Sequence variants of a nanobody against a Bradyrhizobium RidA protein

The target is a RidA family protein from Bradyrhizobium.

Target sequence: MSTTHESRPRFSPARRVPLGPSGDLLFLSGSLCVDEDARDNIELQTRRIFERIARVLGKHGALLSDIVKTTAFLTDLTDYDGFNRARVEIFIDAKEPPASTAIGAGSLLGVGTRVEIEAVAFVPSR

Starting nanobody: EVQLLESGGGEVQPGGSLRLSCAASGFTFDDSVMSWYRQAPGKQREWVSTISWGGGPKYAESVKGRFTISRDNAKNTLYLQMSSLRAEDTAVYYCAKAKSNSHVNDQDRLSWGQGTLVTVKP

Folding the sequences together gives this model.
């Protein structure tokens, strides 16, 4: 095996792209929730995915309120209301909620995963 | 259990400076969003400043340019450097920890310290 037992994955959790003096764009990899207690529960999965996104953002000094775009991939669009209940609650206090795409995706990795979400954030300078 | 202990409050002349500290324990400090709030006599508690564990300070308009939030993750300590203090800055200042990294400005979802009094003399 490699000299590093825990080789780095072939993708980054986030890529930070400088835009100049006003700030940076932060492109996040898609996140899934594979927790056993959240299988087939899109509402719980959505909440936990945004907690995971918030942790990635926090490493870059960003908050969920800095997200400018989300894209959600649902295995079954009849789950949309559950996904949206969680999303509404997560962004209820946002001055400007993110732009959004939600689309049917067929299948996702992991047992009982109902949704995957990727995000783009704008991190203002300073 | 989450424990937040503020210190550094006191009396100061207008235009003066103070540095508040908040010693944190009972949680993983270096993955928590931390904030300062304040409550003047007879007023509602109001947001002052927020910082993520990777930086990214944010400020209320009323304190921007005068206050600086910072944190030392190795010492589990949050700071608020206050300068150019004014009479309207007189308040009890509270350290707050977001219970989750969602809704970091929702006062119902914060853990609170006991507060430290800052008085700006007339």
């Amino acid at each position: 095996m490699s000299t590093t037992h825990e080789s780095r994955p072939r993708f980054s959790p986030a890529r930070r792209v400088p835009l100049g003096p006003s700030g940076d764009l932060l492109f996040l990899s898609g996140s899934l929730c594979v927790d056993e207690d959240a299988r087939d529960n899109i509402e719980l999965q959505t909440r936990r995915i945004f907690e995971r996104i918030a942790r990635v953002l926090g490493k870059h000094g960003a908050l969920l309120s800095d997200i400018v775009k989300t894209t959600a991939f649902l295995t079954d669009l009849t789950d949309y209301d559950g996904f949206n209940r969680a999303r509404v609650e997560i962004f209820i206090d946002a001055k400007e909620p993110p732009a959004s795409t939600a689309i049917g995706a067929g299948s996702l990795l992991g047992v009982g995963t109902r949704v995957e979400i990727e995000a783009v954030a704008f991190v203002p300078s300073r | 259990e989450v424990q937040l202990l503020e210190s550094g409050g006191g009396e100061v002349q207008p235009g003066g400076s103070l540095r508040l500290s908040c010693a944190a324990s009972g949680f993983t400090f270096d993955d928590s969003v931390m904030s300062w709030y304040r409550q003047a006599p007879g007023k509602q508690r109001e947001w002052v400043s927020t910082i993520s564990w990777g930086g990214g300070p944010k400020y209320a308009e009323s304190v921007k340019g005068r206050f600086t939030i910072s944190r030392d993750n190795a010492k589990n300590t949050l700071y608020l450097q206050m300068s150019s203090l004014r009479a309207e800055d007189t308040a009890v200042y509270y350290c707050a920890k977001a219970k989750s990294n969602s809704h970091v400005n929702d006062q119902d979802r914060l853990s609170w310290g006991q507060g430290t009094l800052v008085t700006v003399k007339p």

Every structure and binding outcome here is a computer prediction, not a measurement.

The first variant is Val33Phe/Gly55Asn. In the starting nanobody, Val33 in the CDR1 loop rests against the target's Leu63, and Gly55 in CDR2 grazes the target's Gly61. With these changes, predicted binding drops sharply, and no reliable bound arrangement emerges. Both add bulk, so crowding is plausible, though either could be responsible. The starting design remains the current lead.

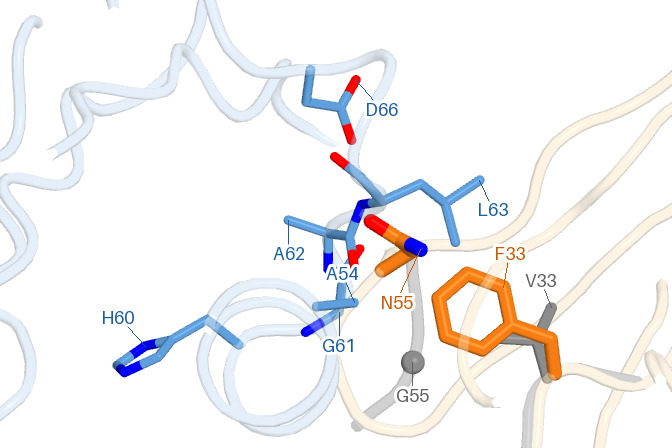
Val33Phe/Gly55Asn overlaid on the starting pose near target Gly61 and Leu63, with old side chains gray, new ones orange and target residues blue. Only one of the repeated predictions is pictured each time, with dashes for its possible hydrogen bonds; the text follows the consensus of the predictions, so the two can differ.

Asp31Arg/Gly55His replaces the same glycine along with Asp31 in CDR1, which forms a salt bridge with the target's Arg55. This variant is modelled as a far poorer binder than the current lead, with no dependable placement. Arg31 may repel Arg55, or histidine may not fit where glycine did.

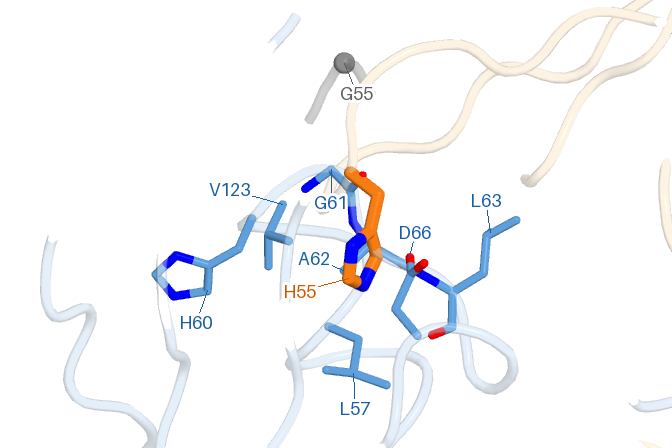
Gly55His overlaid on the starting pose, with target His60, Gly61 and Ala62.

Gly56Phe/Ser100Asp alters two light contacts: Gly56 in CDR2 brushes the target's Gly61, and Ser100 in CDR3 brushes its Glu51. The variant is expected to bind much worse, and its position on the target is uncertain. A large ring could disturb CDR2, while aspartate brings a negative charge near Glu51, but the two effects cannot be separated.

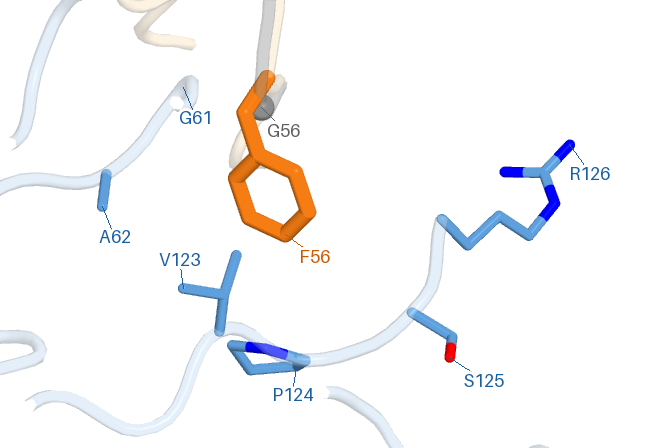
Gly56Phe overlaid on the starting pose, with target Gly61, Ala62 and Val123 through Arg126.

Ser52Asp changes a CDR2 serine that hydrogen bonds to the backbone of the target's Gly58 and sits against its Gly61. In the modelled complex, this variant binds far less favorably than the current lead. Its contacts are unreliable, but the chemistry suggests a reason. Backbone carbonyls near the end of a helix welcome a hydrogen bond donor, and aspartate offers a negative charge instead.

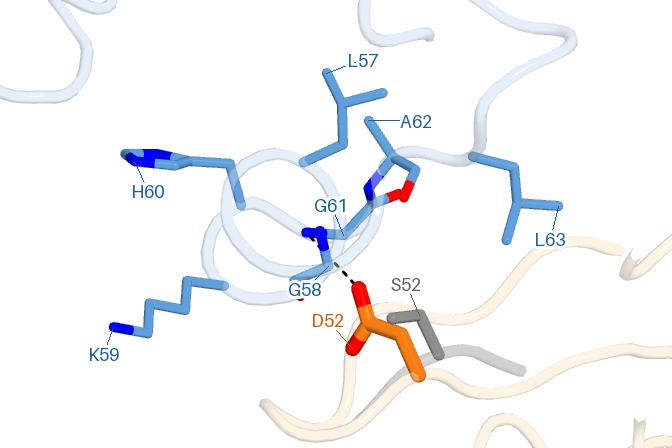
Ser52Asp beside target Gly58, Gly61 and Leu63.

Asn105Tyr replaces a CDR3 residue that has no lasting contact with the target. Predicted binding goes up. Tyr105 now lies against the target's Leu63, and its ring probably helps by covering hydrophobic surface that the shorter, polar asparagine left open. This variant becomes the current lead.

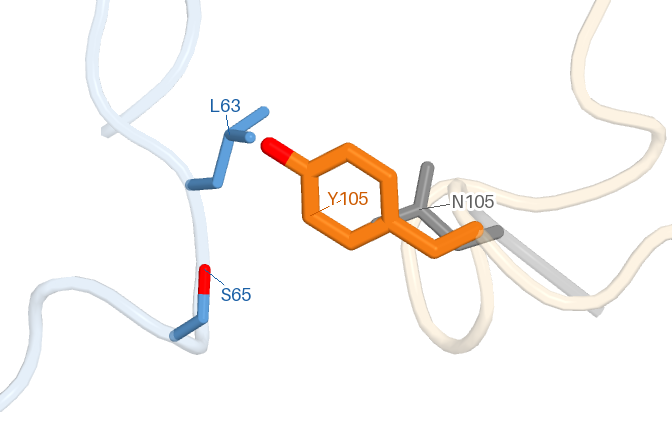
Asn105Tyr with target Leu63 and Ser65.

Gly56Arg, made with Tyr105 in place, returns to the CDR2 glycine that skims the target's Gly61. It behaves in the model as a severely compromised binder and finds no convincing pose. The position may have little room for a large side chain, or the loop may need a backbone shape that glycine adopts most easily.

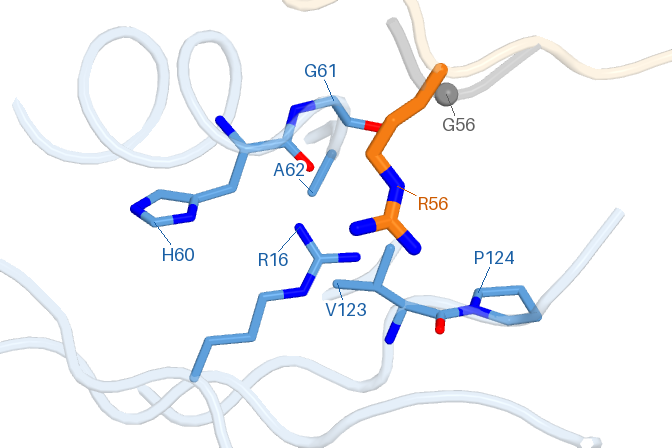
Gly56Arg overlaid on the earlier pose, with target Arg16, Gly61 and Val123.

His103Tyr changes a CDR3 histidine that leans on the target's Glu89 and hydrogen bonds to both its side chain and its backbone. The variant is predicted to bind worse than the current lead. Tyr103 touches the target's Glu89 and Ile90 and hydrogen bonds to its Arg47, while the nanobody's Gly54 gains a backbone hydrogen bond to the target's Arg126. The hydrogen bonds from position 103 to Glu89 are gone, however, and they seem to be worth more than their replacements.

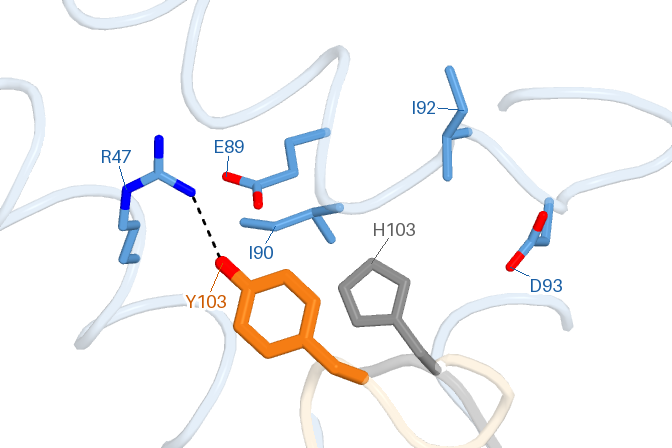
His103Tyr among target Arg47, Glu89 and Ile90.

Ser52Tyr/Lys58Arg makes two changes in CDR2. Ser52 contacts the target's Gly58 and Gly61, while the nanobody's Lys58 lies along the target's Leu63 and forms a salt bridge with its Asp66. In simulation, the variant binds far less favorably, without a trustworthy pose. Arginine keeps the positive charge, so the bulky tyrosine is the likelier culprit, though neither change is tested alone.

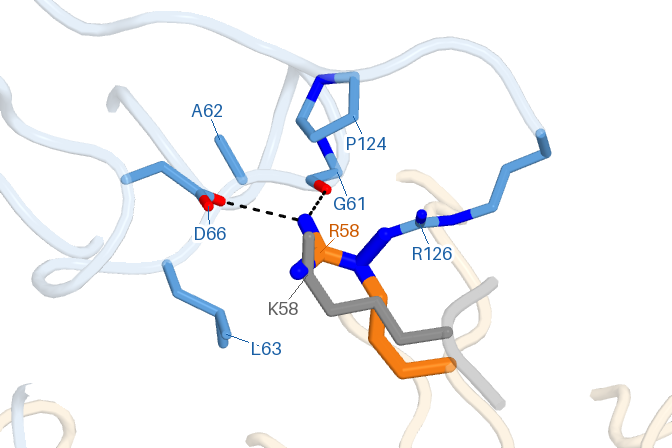
Lys58Arg with target Leu63, Asp66 and Arg126.

Ser52His changes only the serine, removing the hydroxyl that bonds to the target's Gly58 backbone. Computed binding falls steeply, and no new contacts can be assigned with confidence. Histidine can donate a hydrogen bond too, but its ring is probably too large to do so from the same spot.

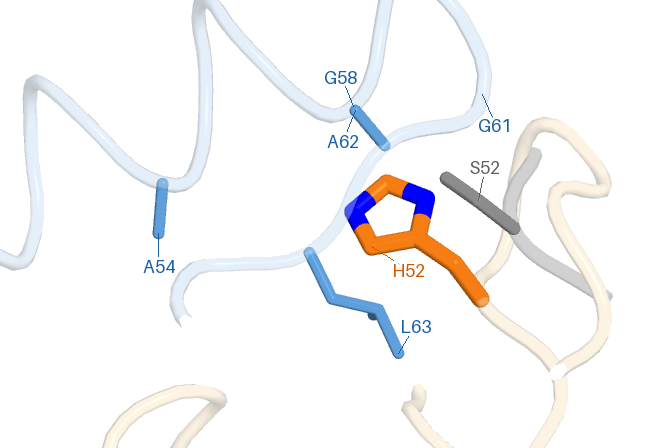
Ser52His near target Ala54, Gly58 and Gly61.

Ser52Ile puts a branched hydrocarbon where that serine meets the target's Gly58 and Gly61. This variant comes out as a much weaker predicted binder, again with an uncertain pose. Isoleucine's side chain is larger and cannot hydrogen bond, so it may crowd the target's backbone while leaving a carbonyl without a partner.

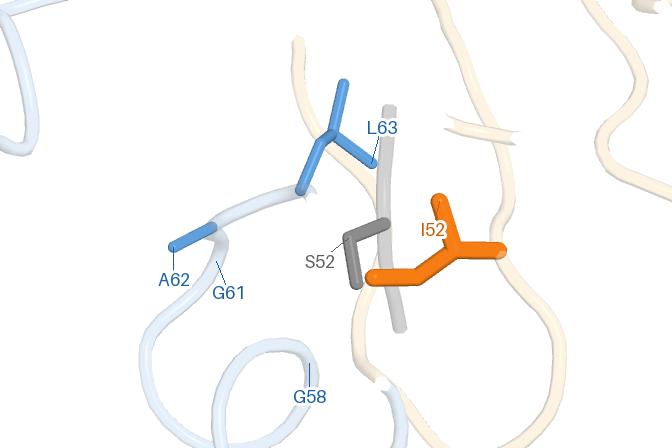
Ser52Ile beside target Gly58, Gly61 and Leu63.

His103Lys replaces the CDR3 histidine that hydrogen bonds to the target's Glu89. The variant is expected to bind far worse than the current lead, and the model cannot place it reliably. A positive charge near glutamate sounds attractive, but a flexible lysine probably cannot reproduce the packing and hydrogen bond geometry of the histidine ring.

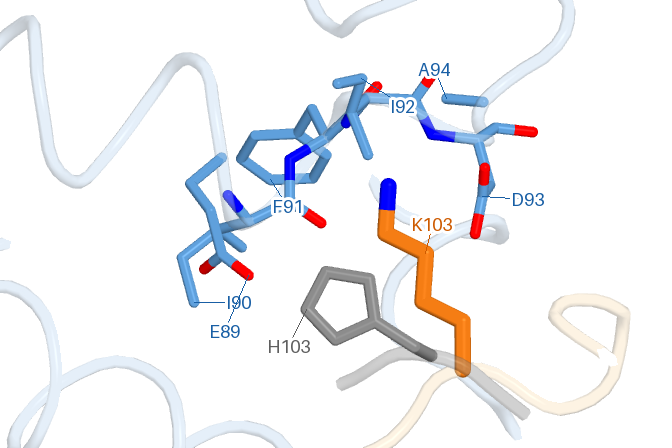
His103Lys overlaid on the earlier pose, with target Glu89, Ile90 and Asp93.

Asn101Leu/Val104Thr changes two CDR3 residues. Asn101 makes glancing contact with the target's Ala54, Arg55 and Leu64, and Val104 presses on its Leu63. In the simulated complex, the variant binds much less favorably and has no well-defined position. Threonine would put a hydroxyl against a hydrophobic surface, a plausible cost, but this pair alone cannot assign the blame.

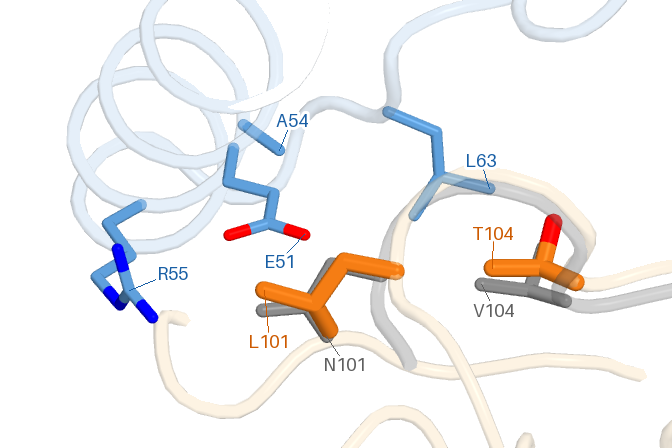
Asn101Leu/Val104Thr with target Ala54, Arg55 and Leu63.

Val104Pro changes only the valine that meets the target's Leu63. Predicted binding goes down a long way, leaving no dependable contacts to inspect. Proline restricts the backbone and removes an amide hydrogen, so it may bend CDR3 out of shape as well as spoil the fit against Leu63.

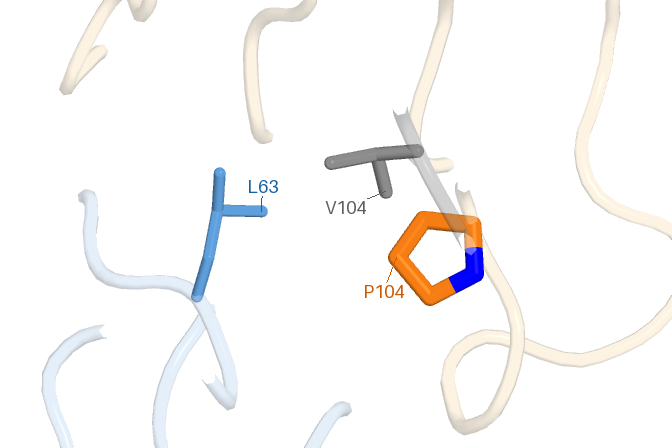
Val104Pro next to target Leu63.

Ser102Leu replaces a CDR3 serine that hydrogen bonds to the target's Glu51 in the starting design, but in the current lead only grazes its Leu64 and Ile90. The variant is modelled as an improved binder. Leu102 nestles against the target's Phe50, Glu51 and Ile90, and the neighboring His103 also gains contact with Ile90. Leucine likely fills a largely hydrophobic space that serine could not. It joins Tyr105 in the current lead.

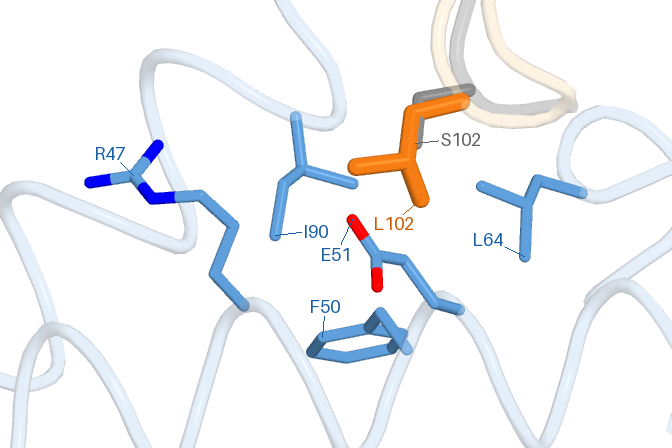
Ser102Leu among target Phe50, Glu51 and Ile90.

Asp31Glu/Asp106Arg replaces two aspartates. Asp31 in CDR1 no longer has a persistent target contact, and Asp106 in CDR3 sits near the like charge of the target's Asp93. The variant is predicted to bind better. Arg106 forms salt bridges with the target's Glu89 and Asp93 and rests against the latter, while Glu31 finds no stable partner. Turning repulsion into attraction is a plausible explanation, although the changes are not tested separately. Both carry forward.

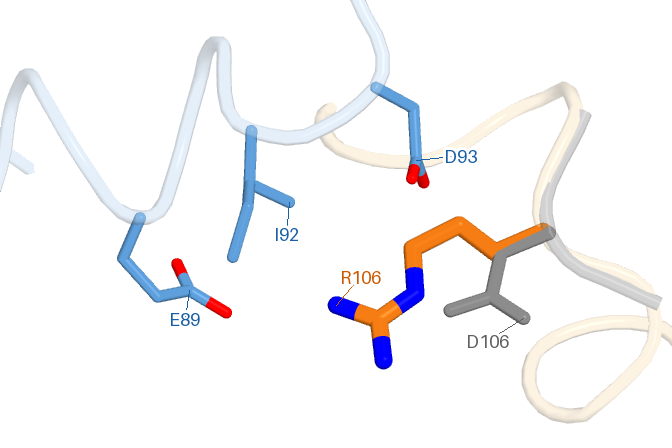
Asp106Arg with target Glu89, Ile92 and Asp93.

Ser52Thr/Asn101Leu changes the CDR2 serine that contacts the target's Gly58 and Gly61, and the CDR3 asparagine that now just brushes its Ala54 and Leu64. In the modelled complex, this variant binds more favorably than the current lead, and both changes are kept. Thr52 retains the hydrogen bond to the Gly58 backbone and fits against the target's Gly58, Gly61 and Leu63. Leu101 settles onto the target's Ala54 and Arg55.

Threonine keeps the hydroxyl and adds only a methyl group, which may be why it fits where the other replacements seem not to. Either change could supply the gain. Leu101's presence here also casts suspicion on Val104Thr in the earlier pair.

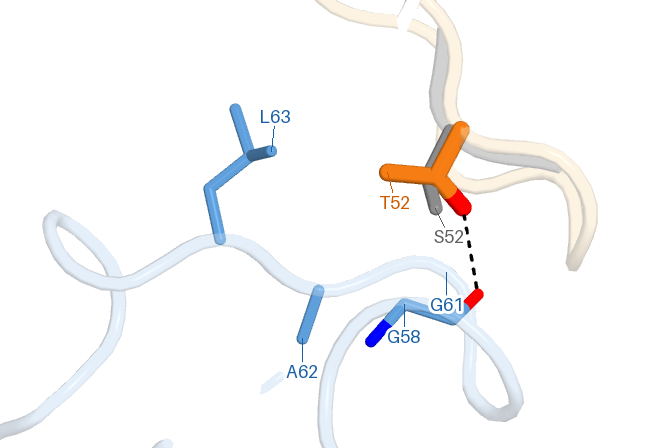
Ser52Thr beside target Gly58, Gly61 and Leu63.

The best design of the series is therefore Asp31Glu/Ser52Thr/Asn101Leu/Ser102Leu/Asn105Tyr/Asp106Arg. It is predicted to bind far better than the start, and its interface is modelled with confidence.

Final nanobody: EVQLLESGGGEVQPGGSLRLSCAASGFTFDESVMSWYRQAPGKQREWVSTITWGGGPKYAESVKGRFTISRDNAKNTLYLQMSSLRAEDTAVYYCAKAKSLLHVYRQDRLSWGQGTLVTVKP

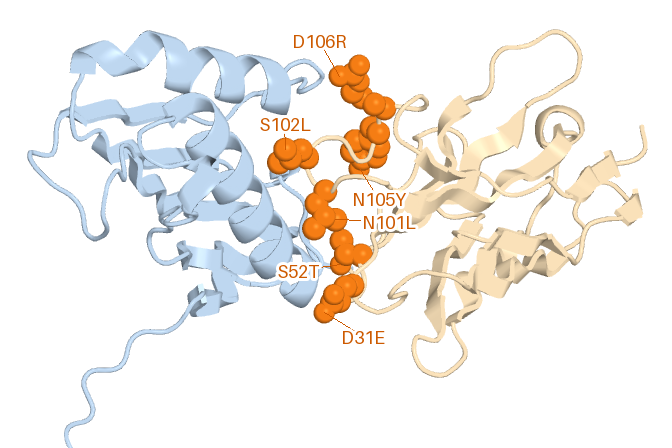
The whole final complex, with the target pale blue, the nanobody pale orange and the side chains that differ from the start as orange spheres.

Against this target, the predictions favor a binder that surrounds the target's Leu63, here using Val33, Thr52, Lys58, Val104 and Tyr105. They also favor a hydrophobic side chain at nanobody position 102, reaching the target's Phe50 and Ile90, and they accommodate another at 101 beside its Ala54.

In CDR2, the preference is for a small hydroxyl-bearing residue at 52, which joins the backbone of Gly54 in hydrogen bonding to the target's Gly58. Trp53, never varied, covers the target's Arg55, Gly58 and Lys59. The target's acidic residues are best met with hydrogen bonds and well-placed positive charge: in the final model, Lys58 pairs with its Asp66, while His103, Arg106 and Arg109 converge on its Glu89.

The predictions argue against acidic or bulky residues at nanobody position 52, tyrosine or lysine at 103, and proline or perhaps a polar residue at 104. Glycine remains the safest choice at 56, and probably at 55 too, although the evidence there comes only from paired changes.